# A nanobody against a Rhizobium acyl carrier protein

The site on this acyl carrier protein from Rhizobium sp. NFR07 posed a mixed chemical problem. Its helices placed charged side chains beside small alanines and a tyrosine, while a strand near the end of the chain offered mainly backbone and methyl groups. A binder had to cover the nonpolar patches without leaving the polar groups buried and unpaired.

Target sequence: MTERFTAAVREFISENFLFRADAELDNDQSLLESGVIDSTGVLEVIAFLEQTYGISVADEEIIPENLDSINNMTRYLAAKLPAASA

Starting nanobody: QVQLVESGGGLVQAGGSLRLSCAASGSIFRIIDMGWYRQAPGKQRELVAAIILGSLILYADSVKGRFTISRDNAKNTVYLQMNSLKPGDTAVYYCNLLATVGSGTYDYWGQGTQVTVSS

In silico complex, binder last:
């Protein structure tokens, strides 16, 4: 159920921080410790999530458990987006 | 109010083809993702194919090369062309839309269409 979020986040990180379409990213890899993103890059990630998905990232949610890997961001998105009946 | 209408399911012999359609209607501000999921009895719903962020196409490994997802933006319609069907493709197929409606972003699901592939 979360594969689409993983794909979207991976594409964003690859296009904006690695500049390669097929960059080698482990889904659990720390983005900060690996140097893929820095503290300014975290702000770009937050802007991506808010603008793309229409969510609000609260200050207390800006933590490594939510944002420091592709899998962490995937889990965070899944929790923030409610289901609706069609 | 958002409505998703699926069509095109049915019974087909192995090796055959089906084309599913899903038309989205209602007060939609922006479509973020469109896709198809399926659920066989006793299994979890799984992704089949999706168009993500309007352009990134994702397929489940089990359907790559056999299924093709496409869309008609003018009609807010997504299609799934299913070729070389196998009995393991038997499932209820659900249309899914991730969309902004008013100030909120929501997952919308169709009621599902049965696909049965006989050996």
């Amino acid at each position: 159920m979360t594969e689409r979020f993983t794909a979207a986040v991976r594409e964003f990180i690859s296009e904006n921080f690695l500049f390669r379409a097929d960059a080698e990213l482990d889904n659990d890899q720390s983005l900060l410790e690996s140097g893929v993103i820095d503290s300014t890059g975290v702000l770009e990630v937050i802007a991506f999530l808010e603008q793309t998905y229409g969510i609000s990232v609260a200050d207390e949610e800006i933590i490594p458990e939510n944002l420091d890997s592709i899998n962490n961001m995937t889990r965070y998105l899944a929790a923030k987006l409610p289901a609706a009946s069609a | 109010q958002v409505q998703l209408v699926e069509s095109g399911g049915g019974l087909v012999q192995a090796g055959g083809s089906l084309r599913l359609s899903c038309a989205a209607s209602g007060s939609i501000f922006r479509i973020i993702d469109m896709g198809w999921y399926r659920q066989a009895p006793g299994k979890q719903r799984e992704l089949v194919a999706a168009i993500i962020l309007g352009s990134l196409i994702l397929y489940a490994d089990s359907v790559k090369g056999r299924f093709t997802i496409s869309r008609d933006n003018a009609k807010n319609t997504v299609y799934l062309q299913m070729n070389s069907l196998k009995p393991g493709d038997t499932a209820v197929y659900y249309c899914n839309l991730l969309a902004t409606v008013g100030s909120g972003t929501y997952d919308y699901w169709g009621q599902g269409t049965q696909v049965t592939v006989s050996s």

All structures and binding effects described here were predicted by computation, and none was measured in a laboratory. Residues are numbered sequentially along each chain, not by an antibody scheme.

In the starting model, CDR1 lay against target Thr52 and Tyr53, CDR2 covered the first helix, and CDR3 reached both target Arg4 and the terminal strand. Framework residues surrounded target Met1. Each variant was built on the current lead, initially this starting design.

## 1. Ile32→Leu

Ile32→Leu in CDR1 was predicted to bind worse. The isoleucine had rested against target Thr52 and Tyr53, whereas the leucine variant could not be placed reliably. Because the two side chains are isomers, the result suggested a sensitivity to shape.

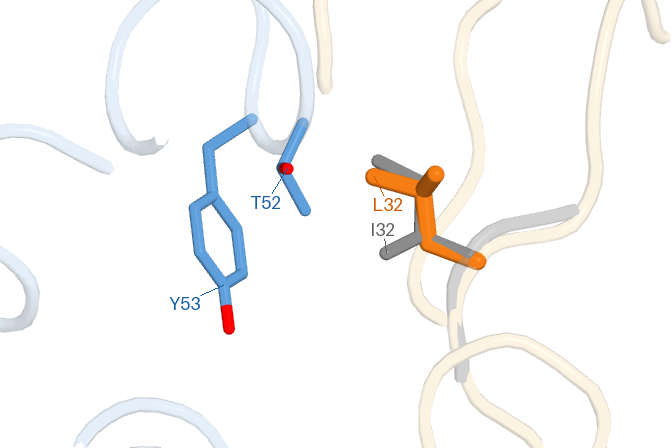
Ile32→Leu overlaid on the earlier pose beside target Thr52 and Tyr53, with the old side chain gray, the new one orange and target residues blue. Only one of the repeated predictions is pictured each time, with dashes for its possible hydrogen bonds; the discussion ignores those that don't recur across predictions.

## 2. Leu58→Tyr

Leu58→Tyr in CDR2 left predicted affinity about the same and was not kept. Leucine had touched target Glu3, while tyrosine found no consistent partner, so that contact probably contributed little.

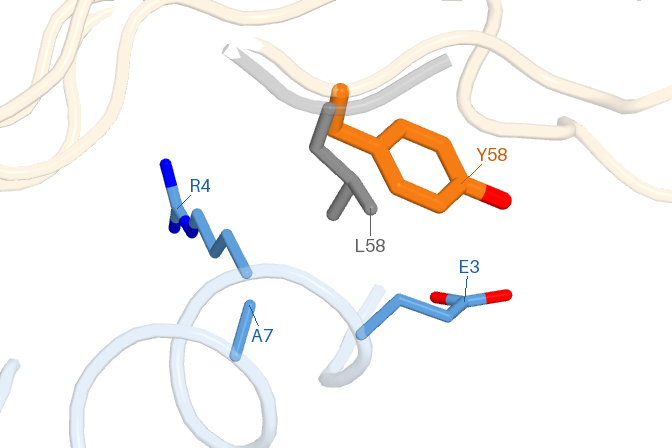
Leu58→Tyr with target Glu3, Arg4 and Ala7.

## 3. Ile52→Asp + Asn96→Trp + Asp107→Ile

With Ile52→Asp + Asn96→Trp + Asp107→Ile, the modelled interaction got weaker. All three original residues had met target Arg4: Ile52 in CDR2 through packing, and Asn96 and Asp107 in CDR3 through a hydrogen bond and a salt bridge. Disrupting the arginine's surroundings was a plausible cause, but no dependable structure emerged to show it.

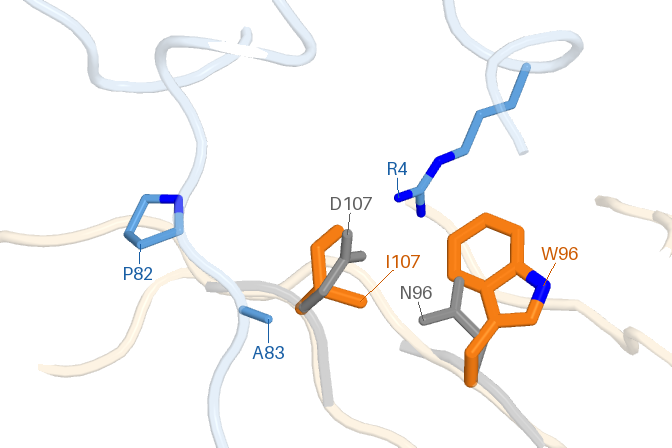
Asp107→Ile and Asn96→Trp superimposed on the earlier pose, with target Arg4, Pro82 and Ala83.

## 4. Asp33→Pro + Asp107→Leu + Tyr108→His

Asp33→Pro + Asp107→Leu + Tyr108→His was expected to reduce affinity. Binder Asp33 had only grazed target Arg4, Asp107 had paired with its charge, and Tyr108 had covered target Ala84. Leucine cannot form a salt bridge, and proline may have strained CDR1, but the variant's placement was uncertain and the three effects were inseparable.

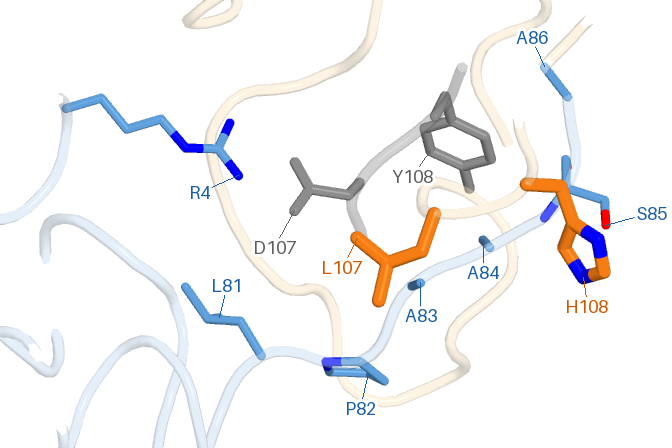
Asp107→Leu and Tyr108→His overlaid on the earlier pose, with target Arg4 and Leu81 through Ala86.

## 5. Ile32→Met

Predicted affinity was lower for Ile32→Met. No convincing arrangement replaced the isoleucine's contacts with target Thr52 and Tyr53. Both leucine and the flexible methionine had now fallen short, suggesting that hydrophobicity alone was insufficient here.

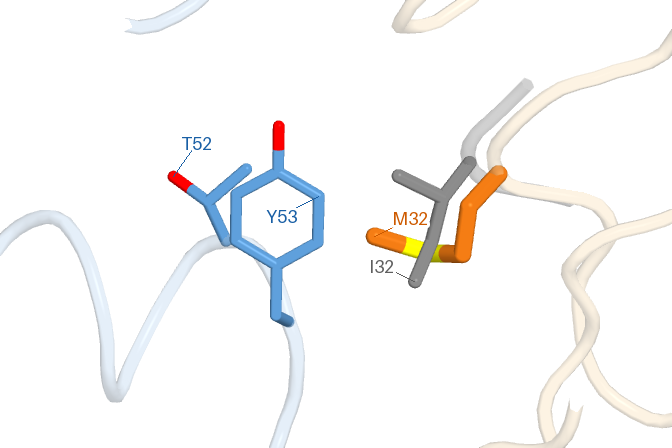
Ile32→Met beside target Thr52 and Tyr53.

## 6. Leu53→Ile + Leu56→Tyr + Tyr108→Leu

The variant Leu53→Ile + Leu56→Tyr + Tyr108→Leu was inferior by the score. In the current lead's CDR2, Leu53 lay on target Ala8 and Leu56 on Ala7 and Glu11, while CDR3 Tyr108 met target Ala84. Alanine-rich surfaces demand a close approach, which the reshaped side chains may have spoiled, although the model was too uncertain to say where.

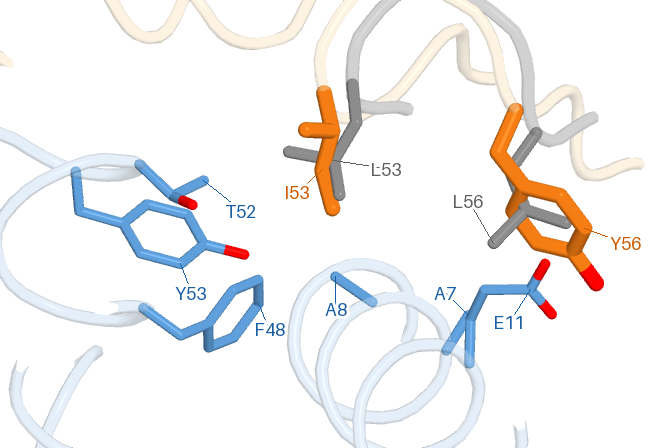
Leu53→Ile and Leu56→Tyr with target Ala7, Ala8, Glu11, Phe48, Thr52 and Tyr53.

## 7. Ile32→Val + Leu58→Tyr + Tyr108→Met

Combining Ile32→Val + Leu58→Tyr + Tyr108→Met weakened the modelled interaction, and the binding geometry was unresolved. The change at binder position 58 had been neutral alone. Suspicion therefore fell on the shorter side chain facing target Thr52 and Tyr53, or on the loss of the ring over target Ala84.

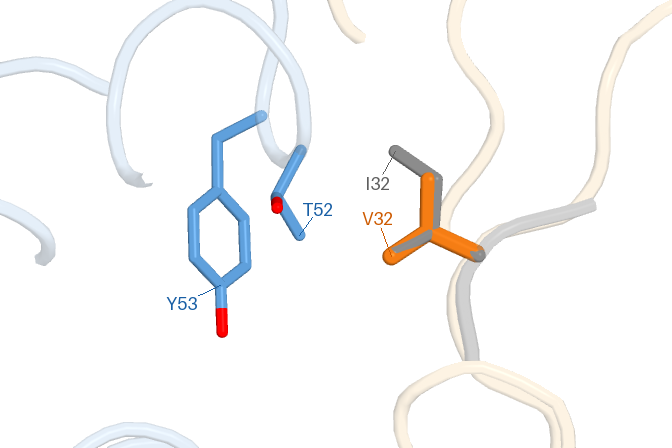
Ile32→Val next to target Thr52 and Tyr53.

## 8. Asn96→Arg

Asn96→Arg in CDR3 was predicted to bind about as well as the current lead, which stayed in place. The hydrogen bond to target Arg4 disappeared, and the new arginine made no lasting contact. The nanobody also adopted a different pose, so this did not show that the original interface could accept another positive charge.

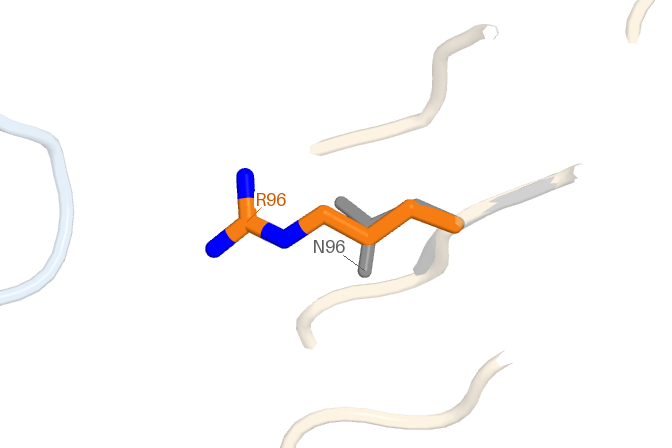
Asn96→Arg with the old binder superimposed on the new pose and no target residue near enough to draw.

## 9. Gly54→Ser

Gly54→Ser in the binder's CDR2 made no appreciable difference to predicted affinity and was not adopted. Neither residue engaged the target consistently, as suited a position outside the contact surface.

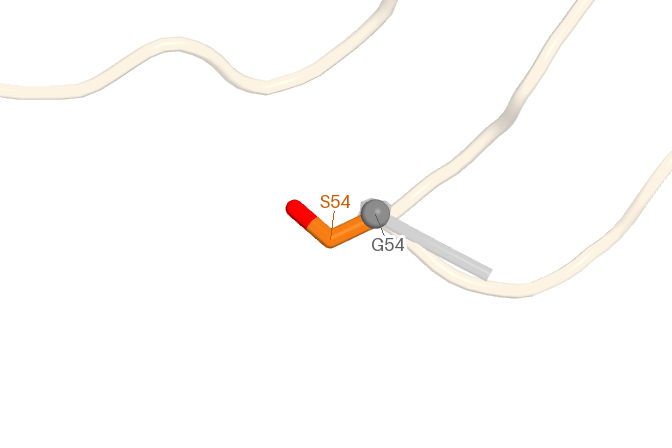
Binder Gly54→Ser, with no target residue within drawing distance.

## 10. Tyr108→Glu

Tyr108→Glu in CDR3 lowered predicted affinity. The ring had lain against target Ala84, and the glutamate variant gave no trustworthy pose. This change isolated position 108, suggesting that a carboxylate, which is costly to strip of water, was a poor substitute for an aromatic face over a methyl group.

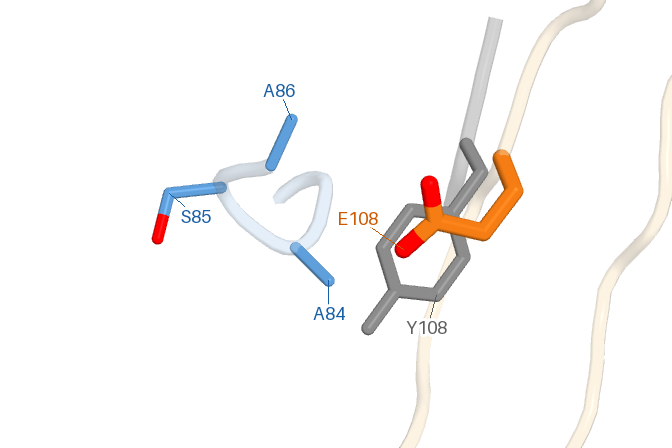
Tyr108→Glu with target Ala84, Ser85 and Ala86.

## 11. Ile52→Val

Ile52→Val in CDR2 was expected to enhance affinity greatly, and this variant became the current lead. Valine touched target Arg4 and Ala8 just as isoleucine had, while binder Ile32 lost its contact with target Thr52. These contacts did not explain so large a gain. Possibly removing one carbon let the loop settle more comfortably against the helix.

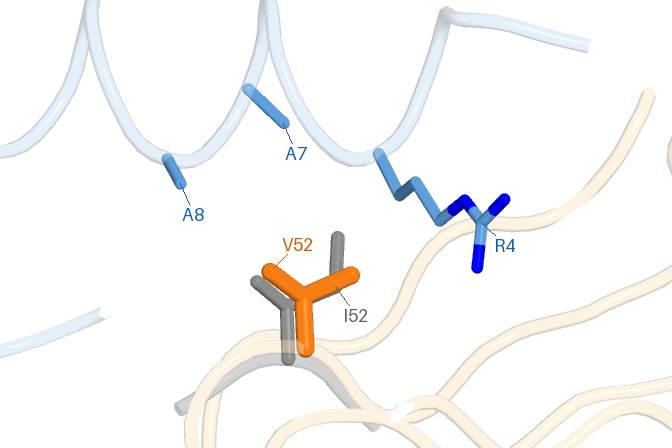
Ile52→Val with target Arg4, Ala7 and Ala8.

## 12. Leu56→Phe + Thr105→Asp + Tyr108→Ser

Against the new lead, Leu56→Phe + Thr105→Asp + Tyr108→Ser was predicted to bind far worse. Binder Leu56 had touched target Ala7, and binder Tyr108 had spanned Ala84 and Ala86. Thr105 in CDR3 had hydrogen-bonded to the backbone of target Tyr53 while nestling against that residue and Leu81. No reliable complex was obtained, but a charge in this largely nonpolar niche and the missing ring at 108 were both plausible costs.

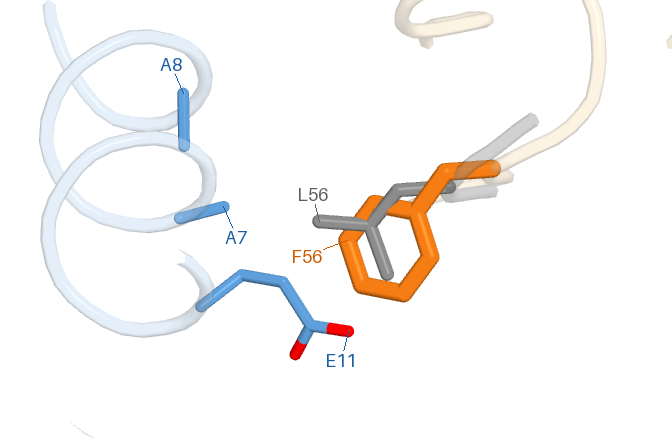
Leu56→Phe overlaid on the earlier pose, with target Ala7, Ala8 and Glu11.

## 13. Arg30→Leu + Leu56→Val + Asn96→Glu

Arg30→Leu + Leu56→Val + Asn96→Glu made the modelled interaction much weaker and left the pose undetermined. Arg30 in CDR1 had hydrogen-bonded to the backbone of target Thr52, which a leucine side chain cannot do. Valine shortened the reach toward target Ala7. Glutamate might have attracted target Arg4, but it is longer than the asparagine that had bonded there. Any of the three could have contributed.

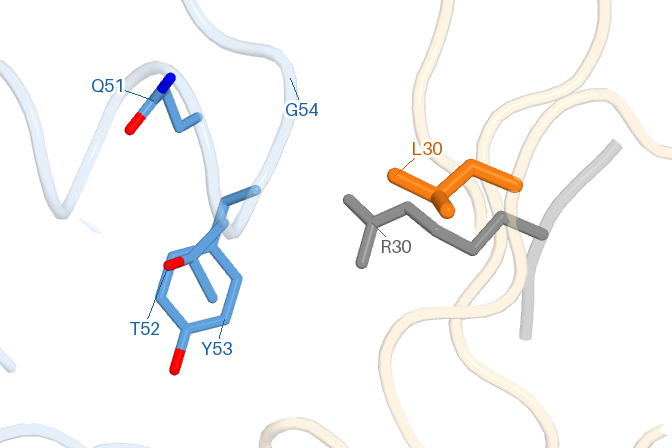
Arg30→Leu with target Gln51, Thr52, Tyr53 and Gly54.

## 14. Phe29→Ser + Leu53→Val + Gly104→Arg

Phe29→Ser + Leu53→Val + Gly104→Arg was superior by the score, and all three changes joined Val52 in the current lead. Binder Val53 retained the leucine's contact with target Ala8 and added target Thr52, while binder Val52 let go of Ala8. Positions 29 in CDR1 and 104 in CDR3 had no persistent target partner before or after. Bridging two helical patches through Val53 was an attractive explanation, though indirect effects of the other changes could not be excluded.

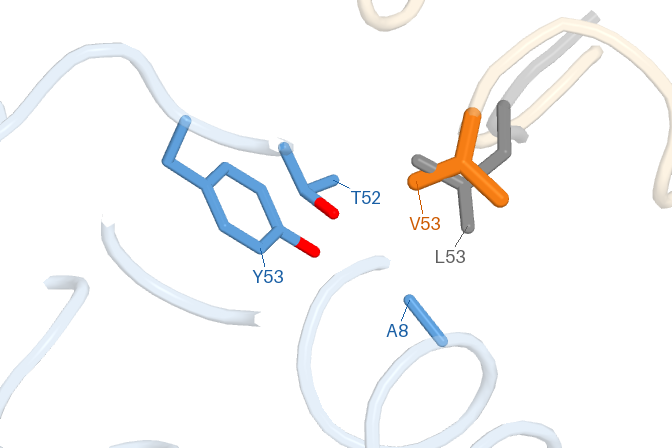
Leu53→Val with target Ala8, Thr52 and Tyr53.

## 15. Val52→Lys + Asn96→Tyr + Leu98→Ile

For Val52→Lys + Asn96→Tyr + Leu98→Ile, predicted affinity was far lower. Binder Val52 and Asn96 had both engaged target Arg4, and Leu98 in CDR3 had leaned on target Tyr53 and Leu81. Lysine may have repelled the arginine and tyrosine crowded it, but the variant yielded no credible structure for checking either idea.

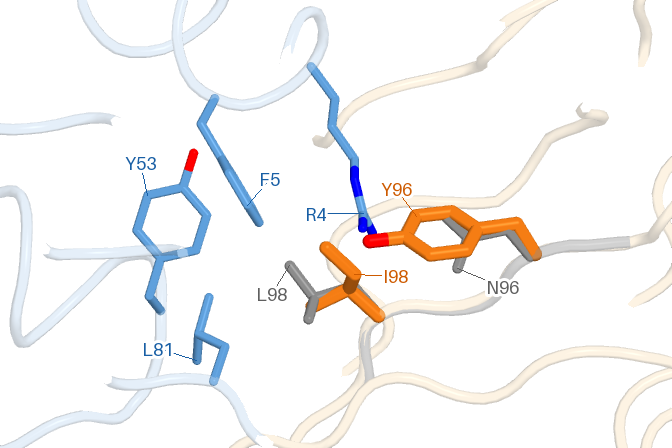
Leu98→Ile and Asn96→Tyr superimposed on the earlier pose, with target Arg4, Phe5, Tyr53 and Leu81.

## 16. Ile32→Leu + Asp107→Ile + Tyr108→Phe

Ile32→Leu + Asp107→Ile + Tyr108→Phe was expected to reduce affinity sharply. Binder Ile107 kept the backbone hydrogen bonds to target Pro82 and Ala84 but exchanged the Arg4 salt bridge for nonpolar contacts with Met1 and Leu81. Binder Leu32 only brushed target Thr52 and Tyr53, whereas Phe108 preserved the tyrosine's contacts.

Elsewhere, target Arg4 gained a salt bridge to binder Asp33 and a contact with Ala50. Target Met1 lost its packing with binder Tyr37 and Arg45, although Tyr37 now bonded to its backbone, and binder Val53 left target Ala8. The new contacts apparently did not repay the losses.

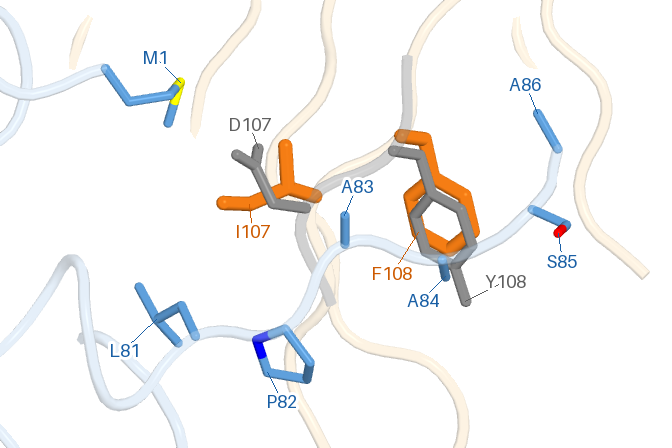
Asp107→Ile and Tyr108→Phe with target Met1 and Leu81 through Ala86.

## The resulting design

The best design was variant 14, carrying Phe29→Ser + Ile52→Val + Leu53→Val + Gly104→Arg. It was predicted to bind far better than the start, and its interface was modelled with moderate confidence.

Final sequence: QVQLVESGGGLVQAGGSLRLSCAASGSISRIIDMGWYRQAPGKQRELVAAIVVGSLILYADSVKGRFTISRDNAKNTVYLQMNSLKPGDTAVYYCNLLATVGSRTYDYWGQGTQVTVSS

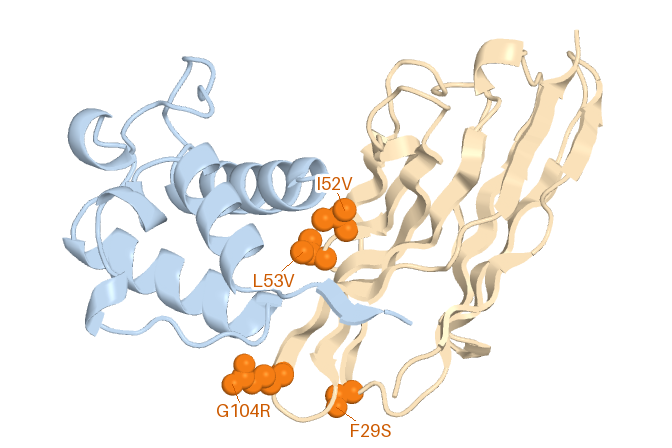
The whole final complex, with the target pale blue, the binder pale orange and side chains that differ from the start as orange spheres.

## What this target wants from a binder

The predictions favored compact, branched hydrophobic residues in CDR2 against the first helix. Valine at binder position 52 had the clearest support, while valine at 53 succeeded only as part of a combination. They also favored keeping polar partners around target Arg4, supplied in the final model by binder Asp107, Asn96 and Tyr37, although Asp107 was never changed alone.

Around target Tyr53, the preferred design retained binder Ile32 and Leu98 for packing, with Arg30 and Thr105 hydrogen-bonding to the target backbone. Along the terminal strand, it paired backbone to backbone through position 107, flanked by the rings of Tyr106 and Tyr108.

The predictions argued directly against leucine or methionine at binder position 32 and glutamate at 108. More tentatively, since these came in combinations, they argued against a charge at 52 or 105, a bulky aromatic at 96, and a hydrophobic replacement for the aspartate at 107.